# Antibody contacts on a Streptomycetaceae DUF7848 protein

A glutamate sits just past a proline, where a surface loop runs into a helix, and the starting antibody gathers tyrosine, serine and leucine side chains around it. It belongs to the target, a DUF7848 domain-containing protein from Streptomycetaceae, whose sequence here may be a single domain. All structures and binding effects described are computed, and experiments would be needed to confirm them.

Target: MSTRAIYRHVVHTIRHAPEGGITYEAFCVTGGCGAESGPHPEQEAAQDWALRHTGRTGHDLFRRVFTDHAEVTRAE

Starting Fv: VH: EVQLQQSGGELAKPGASVKMSCKSSGYDSTGGLMHWAKQAAGAGLEWIGYILPSTGSTAYNAAFKGKATLAADKSSSTAYMAAAALTSEDSAVYYCARFLGPDEIYWGQGTTLTVSS VL: DVLMTQAPLTLPVSLGDQASISCRSSQALLSENANRYLEWYLQKPGQSPALLIYKVSSRLSGVPDRFSGSGSGTDFTLKISRVEAEDLGVYYCFQRFTKRFTFGGGTKLEIK

In silico complex, binder last:
């Protein structure tokens, strides 16, 4: 947090918003494939999808996406 | 390809407990999450929670915390849902479902629970 | 939790009619990737829910092309261009964006 940008000296915190959890996705990056795992609430489930995809296709490189949400709270 | 076979219907008295099962079969029967949903008579579907059988990790709808308990036996490809302190409001059809990919979604046939005096 | 609201609750039709069912989420299903989390199910009497549409607009293999899904943000629509008897039942929208999955309240498609 930049103290030089704070005119009023108001402190903020940022934290993971636990209500949303973390969403895990995998995308096959082999050209023309376009396959994806869809959203999974557990990393192992998205990983399991990718392993099955490789077993079916031989495609072996994936872009992984991890999504969460954050809350910013004014200290007072 | 994946099939989910649920246990038979249950008749229970108020205050009792029940445990129902969902057995996976087919090619990749042990992968992914097992989800559970409730559908009371004349009502819509309500998500209960999930279990990841490979790790035992669970998550629950807040409305079912303390009511439902999810478990799995990886060696038998079977997931379980238990419900305790039954009331007539627990009477419903209960479904298991697996969400393996965007279009790889499989539902069990449902287990009917009737809670009556 | 993301609340999914469907309209209408009951949709009476004649065979051959066009039908339109709406689903609104209490939060934006954010970003283009988030739009992929919206599904449509049909539950026929006495049966388990069956997937029709995934990722907002993709028909599952074997679903007739008279079914189409569309939408973005908070507003989503399922259309049936010519209703047939096999289309009768209860339609649900379903979101998988957040860890806590939610169904819409359902729309009963029935013969008037």
């Amino acid at each position: 947090m930049s103290t030089r940008a704070i005119y009023r000296h108001v402190v903020h915190t940022i934290r993971h918003a636990p209500e949303g959890g973390i969403t895990y996705e995998a995308f096959c990056v082999t050209g023309g494939c376009g396959a994806e795992s869809g959203p999974h609430p557990e990393q192992e489930a998205a990983q399991d999808w990718a392993l099955r995809h490789t077993g079916r296709t031989g495609h072996d490189l994936f872009r992984r996406v991890f999504t969460d949400h954050a809350e910013v709270t004014r200290a007072e | 390809e994946v099939q989910l076979q649920q246990s038979g219907g249950e008749l229970a008295k108020p205050g009792a407990s029940v445990k129902m099962s969902c057995k996976s079969s087919g090619y990749d029967s042990t992968g992914g999450l097992m989800h559970w949903a409730k559908q009371a008579a004349g009502a819509g579907l309500e998500w209960i929670g999930y279990i990841l059988p490979s790790t035992g990790s669970t998550a629950y709808n807040a409305a079912f915390k303390g009511k439902a308990t999810l478990a799995a036996d990886k060696s038998s490809s079977t997931a379980y849902m238990a419900a305790a302190a039954l009331t007539s409001e627990d009477s419903a059809v209960y479904y298991c479902a697996r969400f393996l990919g965007p279009d790889e979604i499989y539902w069990g046939q449902g287990t009917t629970l009737t809670v009556s005096s | 939790d993301v609340l999914m609201t469907q309209a209408p609750l009951t949709l009476p039709v004649s065979l051959g009619d066009q039908a339109s069912i709406s689903c609104r989420s209490s939060q934006a299903l954010l970003s283009e990737n988030a739009n992929r989390y919206l599904e449509w199910y049909l539950q026929k009497p006495g049966q388990s829910p069956a997937l029709l549409i995934y990722k907002v607009s993709s028909r599952l293999s074997g679903v007739p092309d008279r079914f189409s899904g569309s939408g973005s943000g908070t507003d989503f629509t399922l259309k049936i261009s010519r209703v047939e008897a096999e289309d009768l039942g209860v339609y649900y929208c379903f979101q998988r964006f957040t860890k806590r999955f939610t169904f819409g309240g359902g729309t009963k498609l029935e013969i008037k």

HC and LC mark the antibody's heavy and light chains, each numbered sequentially, and residues without a chain label belong to the target. The glutamate is E42. It ends a loop that includes E36 and P41, and the following helix carries E44, D48, W49, R52 and R56. Each round tests a mutation on the template, the best design so far.

## CDR-H2, CDR-H3 and the loop from E36 to E42

Round 1 tests HC Y50D, which underperforms the template in silico by a wide margin. The CDR-H2 tyrosine rests against P41 and E42 and hydrogen-bonds to E42. With aspartate, no reliable pose emerges, so there are no new contacts to compare. The likely problem is that the mutation removes both a broad ring and a hydrogen-bond donor while placing a negative charge near a glutamate.

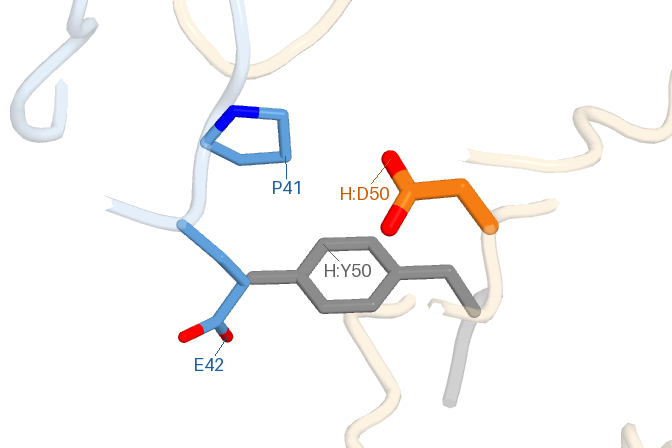
HC Y50D with target P41 and E42; in the close-ups the old side chain is gray, the new one orange and the target's residues blue. Here and below, any dashes link polar atoms that lie close in one sampled model; the text follows the consensus of the predictions, so the two can differ.

In round 2, HC S57G performs about level with the template, which is kept. The serine, also in CDR-H2, hydrogen-bonds to E42, whereas glycine makes no lasting contact. Elsewhere, LC L29 comes to lie against E19. The serine's bond seems dispensable, although that distant gain could mask a small cost.

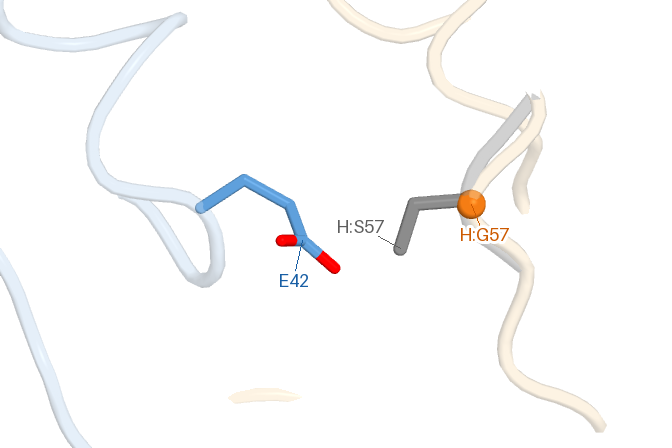
HC S57G beside target E42.

HC P102Y, in round 3, outperforms the template in silico. The CDR-H3 proline lies against E36 and S37, while the tyrosine covers E36 and G38, and the antibody shifts on the target. HC E104 gains salt bridges to R52 and R56, and HC L100 trades its backbone hydrogen bond to R52 for packing against that residue.

A flat ring suits a glycine-containing stretch, where the backbone is accessible, and removing proline also frees the CDR backbone. The gain may come from this local fit, from the new charge pairs, or from both. HC P102Y is carried forward in the new template.

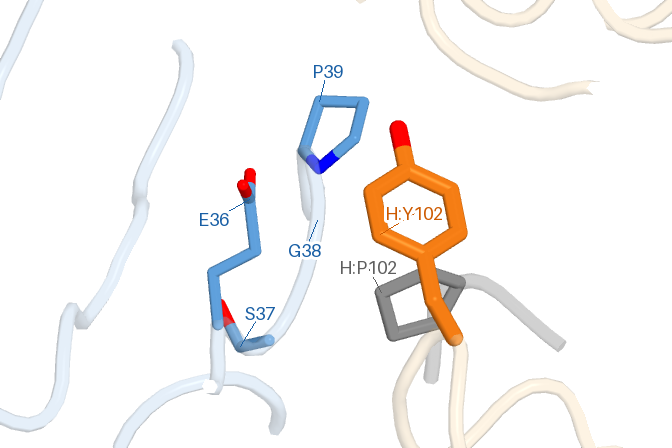
HC P102Y with target E36, S37, G38 and P39.

Round 4 brings HC S57M, and the design underperforms in silico. Methionine leans on E42 but gives up the serine's hydrogen bond. New contacts elsewhere do not rescue it: HC E104 packs against R52, LC T98 meets G20, and LC K99 forms a salt bridge with E42. Since glycine also loses the hydrogen bond without a clear penalty, the cost more plausibly comes from setting a long nonpolar group against a carboxylate.

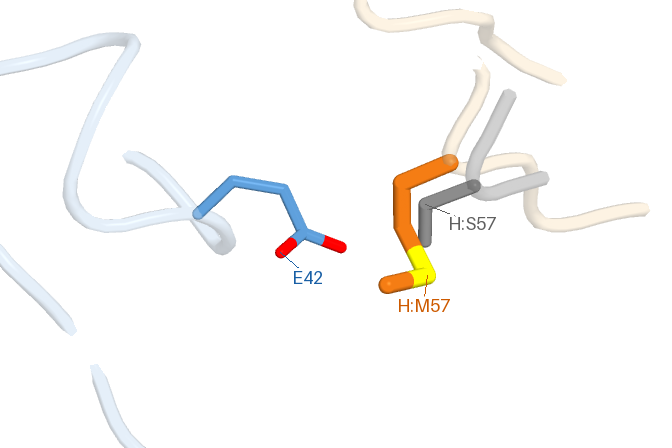
HC S57M beside target E42.

With HC S57K in round 5, performance is essentially unchanged and the template stays. Lysine lies along E42 and forms salt bridges with E42 and E44. The contacts of HC E104 with R52 and LC K99 with E42 appear here too. Lysine is about as long as methionine, so its charged tip probably makes the bulk acceptable. The lack of a net gain may reflect the cost of ordering a flexible side chain and stripping water from the charges.

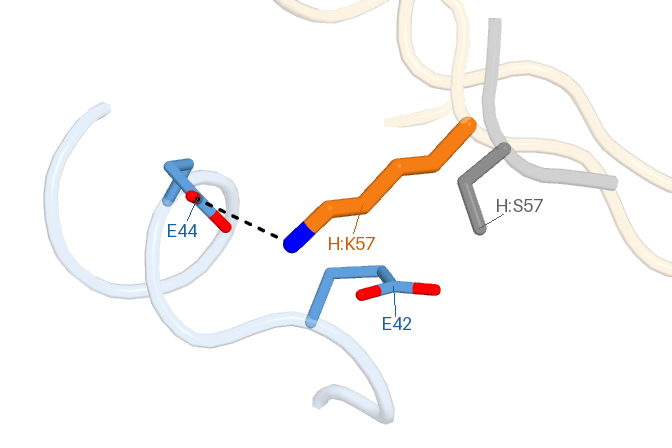
HC S57K with target E42 and E44.

## CDR-H3 and the light-chain tyrosines

HC D103F underperforms the template in silico in round 6. In the template, this CDR-H3 aspartate hydrogen-bonds to W49, whose ring NH is a natural donor for a carboxylate. Phenylalanine cannot take over that role and finds no stable partner. LC K55 also stops packing against E36, while LC T98 reaches G20. A nearby tryptophan is apparently not enough to make this a good place for an aromatic ring.

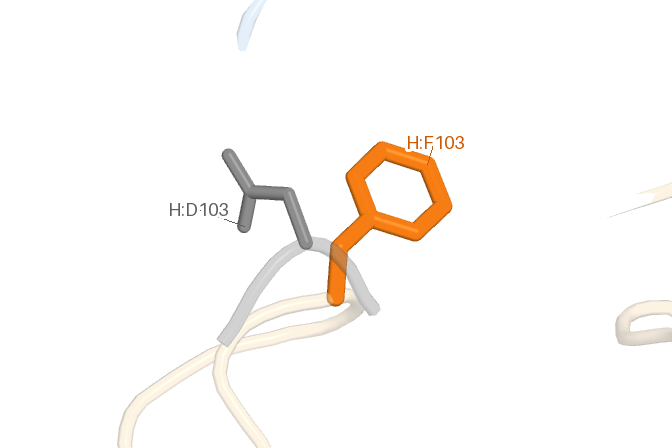
HC D103F, with the old binder laid onto the new pose and no target residue close enough to be drawn.

Round 7 tries the framework mutation LC Y54L, which underperforms in silico. The tyrosine only grazes E36, and leucine keeps no contact with the target. Its neighbor LC K55 loses its packing on E36, and the HC G32 backbone loses a hydrogen bond to D48. In exchange, HC T55 meets E44, and backbone hydrogen bonds link HC L100 to R52 and HC Y102 to S37. The tyrosine's slight direct contact hardly explains the result, so its role may be to support the surrounding residues.

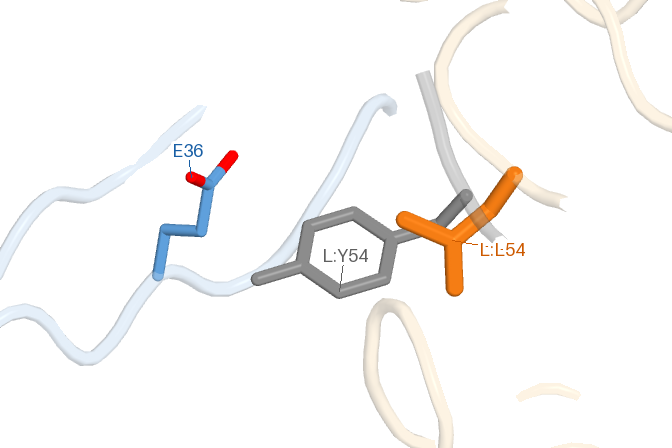
LC Y54L near target E36.

In round 8, HC D103R underperforms the template in silico. The hydrogen bond to W49 disappears, arginine settles on no target residue, and a new bond from LC S31 to H69 does not make up the difference. The mutation also brings positive charge toward the part of the helix bearing R52 and R56. Phenylalanine and arginine are both large and neither offers a side-chain acceptor, which suggests that aspartate's small size and acceptor chemistry suit this position.

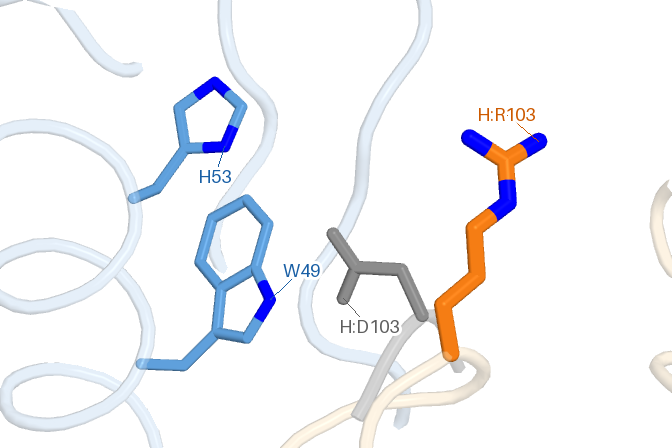
HC D103R with target W49 and H53.

The round 9 design, carrying LC Y37L, underperforms in silico. In the template, this CDR-L1 tyrosine hydrogen-bonds to the strand residue E25 and packs against both E25 and P39. Leucine holds none of these contacts, though HC E104 gains packing on R52 and LC T98 on G20. Hydrophobicity alone seems insufficient here: tyrosine can lay a ring against the proline and still reach the glutamate with its hydroxyl.

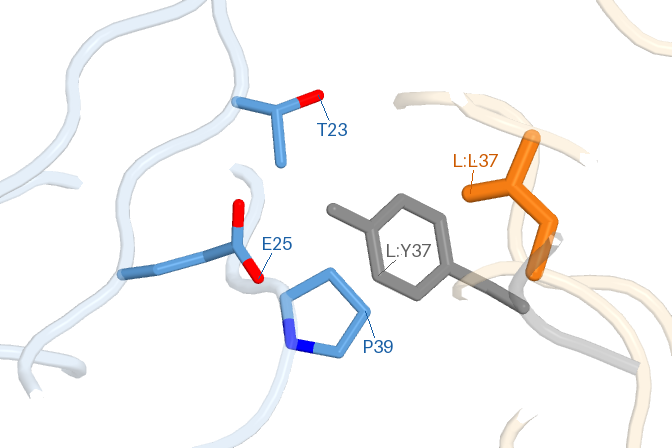
LC Y37L with target T23, E25 and P39.

## The heavy chain along the helix

Round 10 introduces HC L52R, which underperforms the template in silico. The CDR-H2 leucine sits against E42, while arginine reaches past it to pack on E44 and form a salt bridge with D48. HC S54 loses its hydrogen bond to E44. Farther off, HC D103 pairs with R56, and LC T98 packs against G20 and bonds to its backbone. Although the charges are complementary, the new contacts appear to be worth less than the compact arrangement of leucine and serine that they disrupt.

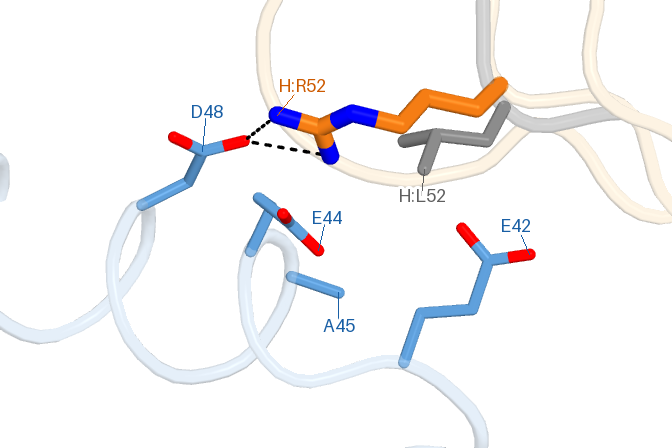
HC L52R with target E42, E44, A45 and D48.

For HC G101R, in round 11, the design underperforms heavily in silico. This CDR-H3 glycine sits close to E36, S37 and W49 with only faint contact. Arginine hydrogen-bonds to the E36 backbone, but the HC G32 bond to D48, the HC L100 packing on R52 and the HC E104 salt bridge to R56 are all lost. HC L52 now meets A45, HC T55 meets E44, and LC T98 bonds to the I22 backbone.

Such widespread change suggests that there is little room between the target's loop and helix, or that CDR-H3 needs a conformation that glycine permits. A residue with few contacts is not necessarily free to be replaced.

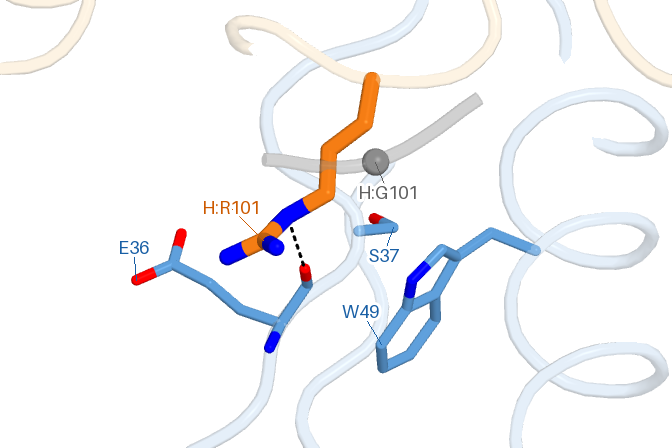
HC G101R with target E36, S37 and W49.

HC G31L roughly matches the template in round 12 and is not kept. The CDR-H1 glycine just brushes D48, and leucine packs against it. HC D103 gains a salt bridge to R56, and HC E104 takes up packing on R52 as HC L100 loses it. This position appears to have room for a side chain, but a nonpolar group probably gains little from covering an aspartate.

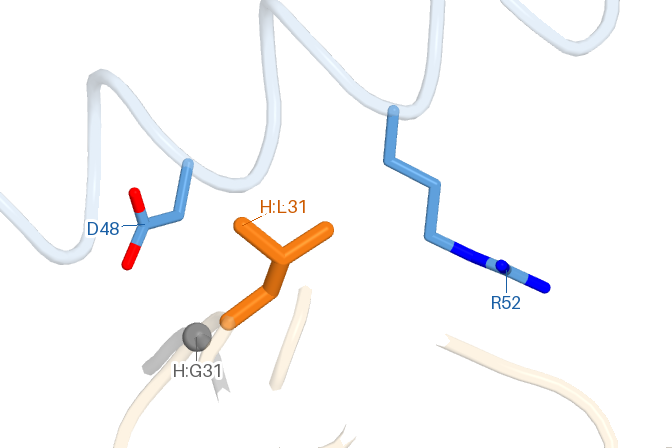
HC G31L with target D48 and R52.

## The edges of the site

Round 13 tests LC R100H, with no clear change in performance, so the template stands. The CDR-L3 arginine lies against E19 and hydrogen-bonds to its backbone, whereas histidine has no persistent contact. These interactions seem to contribute little, perhaps because water can readily replace them.

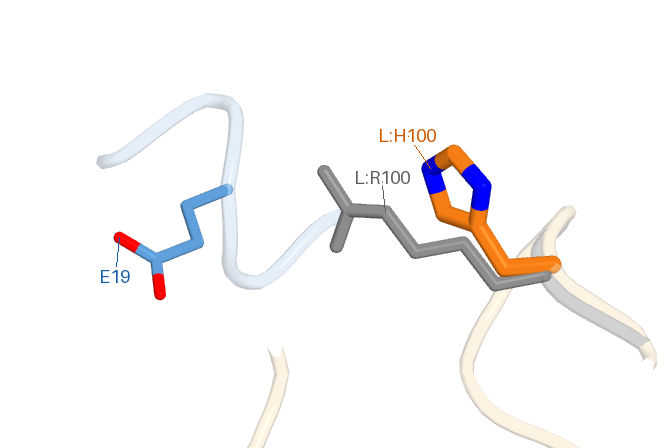
LC R100H beside target E19.

In round 14, HC D28N outperforms the template in silico. By this stage the CDR-H1 aspartate makes only marginal contact with R52, and asparagine has no steady partner of its own. Its neighbors HC Y27 and HC S29, however, both gain hydrogen bonds to D48, and HC Y102 forms a backbone-to-backbone bond with E36. The HC G32 bond to D48 and the HC L100 packing on R52 are lost.

Asparagine keeps nearly the same shape while removing a negative charge, which may let CDR-H1 settle more comfortably beside D48. The benefit therefore looks indirect. HC D28N joins HC P102Y in the template.

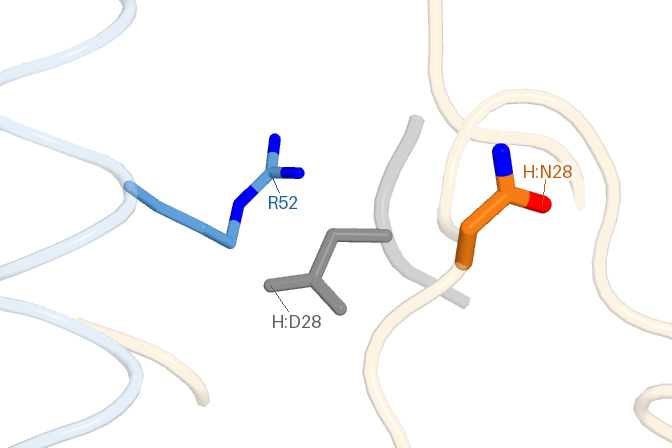
HC D28N near target R52.

HC T55N, in round 15, performs on a par with that template and is not adopted. The CDR-H2 threonine is only loosely in touch with E44, and asparagine makes no sustained contact. Exchanging one small polar side chain for another seems to matter little at this edge.

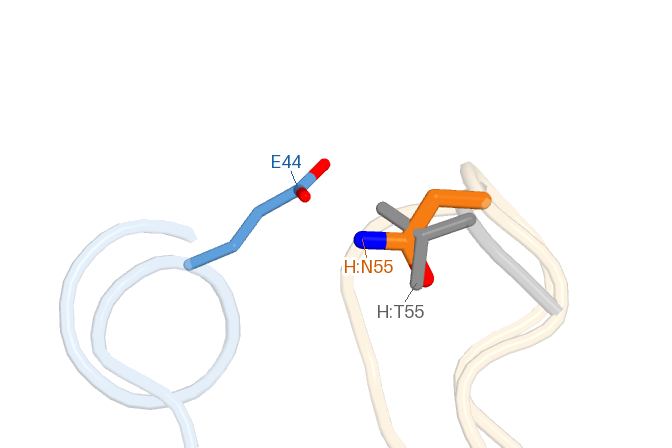
HC T55N beside target E44.

## What the target asks of a binder

The best design is HC P102Y + HC D28N. It far outperforms the starting antibody in silico, and its interface is predicted with moderate confidence.

Final Fv: VH: EVQLQQSGGELAKPGASVKMSCKSSGYNSTGGLMHWAKQAAGAGLEWIGYILPSTGSTAYNAAFKGKATLAADKSSSTAYMAAAALTSEDSAVYYCARFLGYDEIYWGQGTTLTVSS VL: DVLMTQAPLTLPVSLGDQASISCRSSQALLSENANRYLEWYLQKPGQSPALLIYKVSSRLSGVPDRFSGSGSGTDFTLKISRVEAEDLGVYYCFQRFTKRFTFGGGTKLEIK

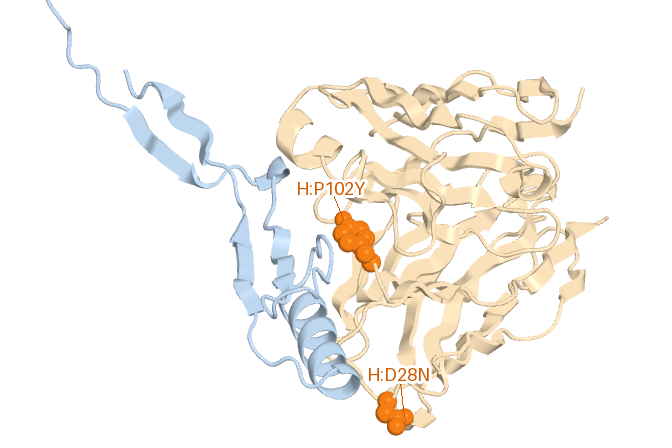
The whole final complex, with the target in pale blue, the binder in pale orange and the side chains that differ from the start as orange spheres.

The predictions favor tyrosines along the target's loop. HC Y50 covers P41 and bonds to E42, LC Y37 spans P39 and E25, and HC Y102 lies over E36 and G38. Near them, the models prefer leucine to arginine at HC position 52, glycine to arginine at HC position 101, and tyrosine to leucine at LC position 54. HC L33, LC R96 and LC F101 also pack against the loop's prolines, and LC K55 pairs with E36, but these positions are untested.

Along the helix, the predictions favor matching charge locally. HC D103 bonds to W49 and pairs with R56, while HC E104, itself never mutated, pairs with R52 and R56. Near D48, the preferred arrangement is a neutral asparagine at HC position 28, flanked by the hydrogen-bonding HC Y27 and HC S29. There is more latitude at HC positions 31 and 55 and LC position 100, and HC position 57 accepts serine, glycine or lysine.

The models argue against aspartate at HC position 50, methionine at HC position 57, and bulky replacements for HC G101 or HC D103. They also discourage adding positive charge simply because much of the site is acidic: none of the arginine or lysine mutations improves predicted binding, even when it forms a salt bridge.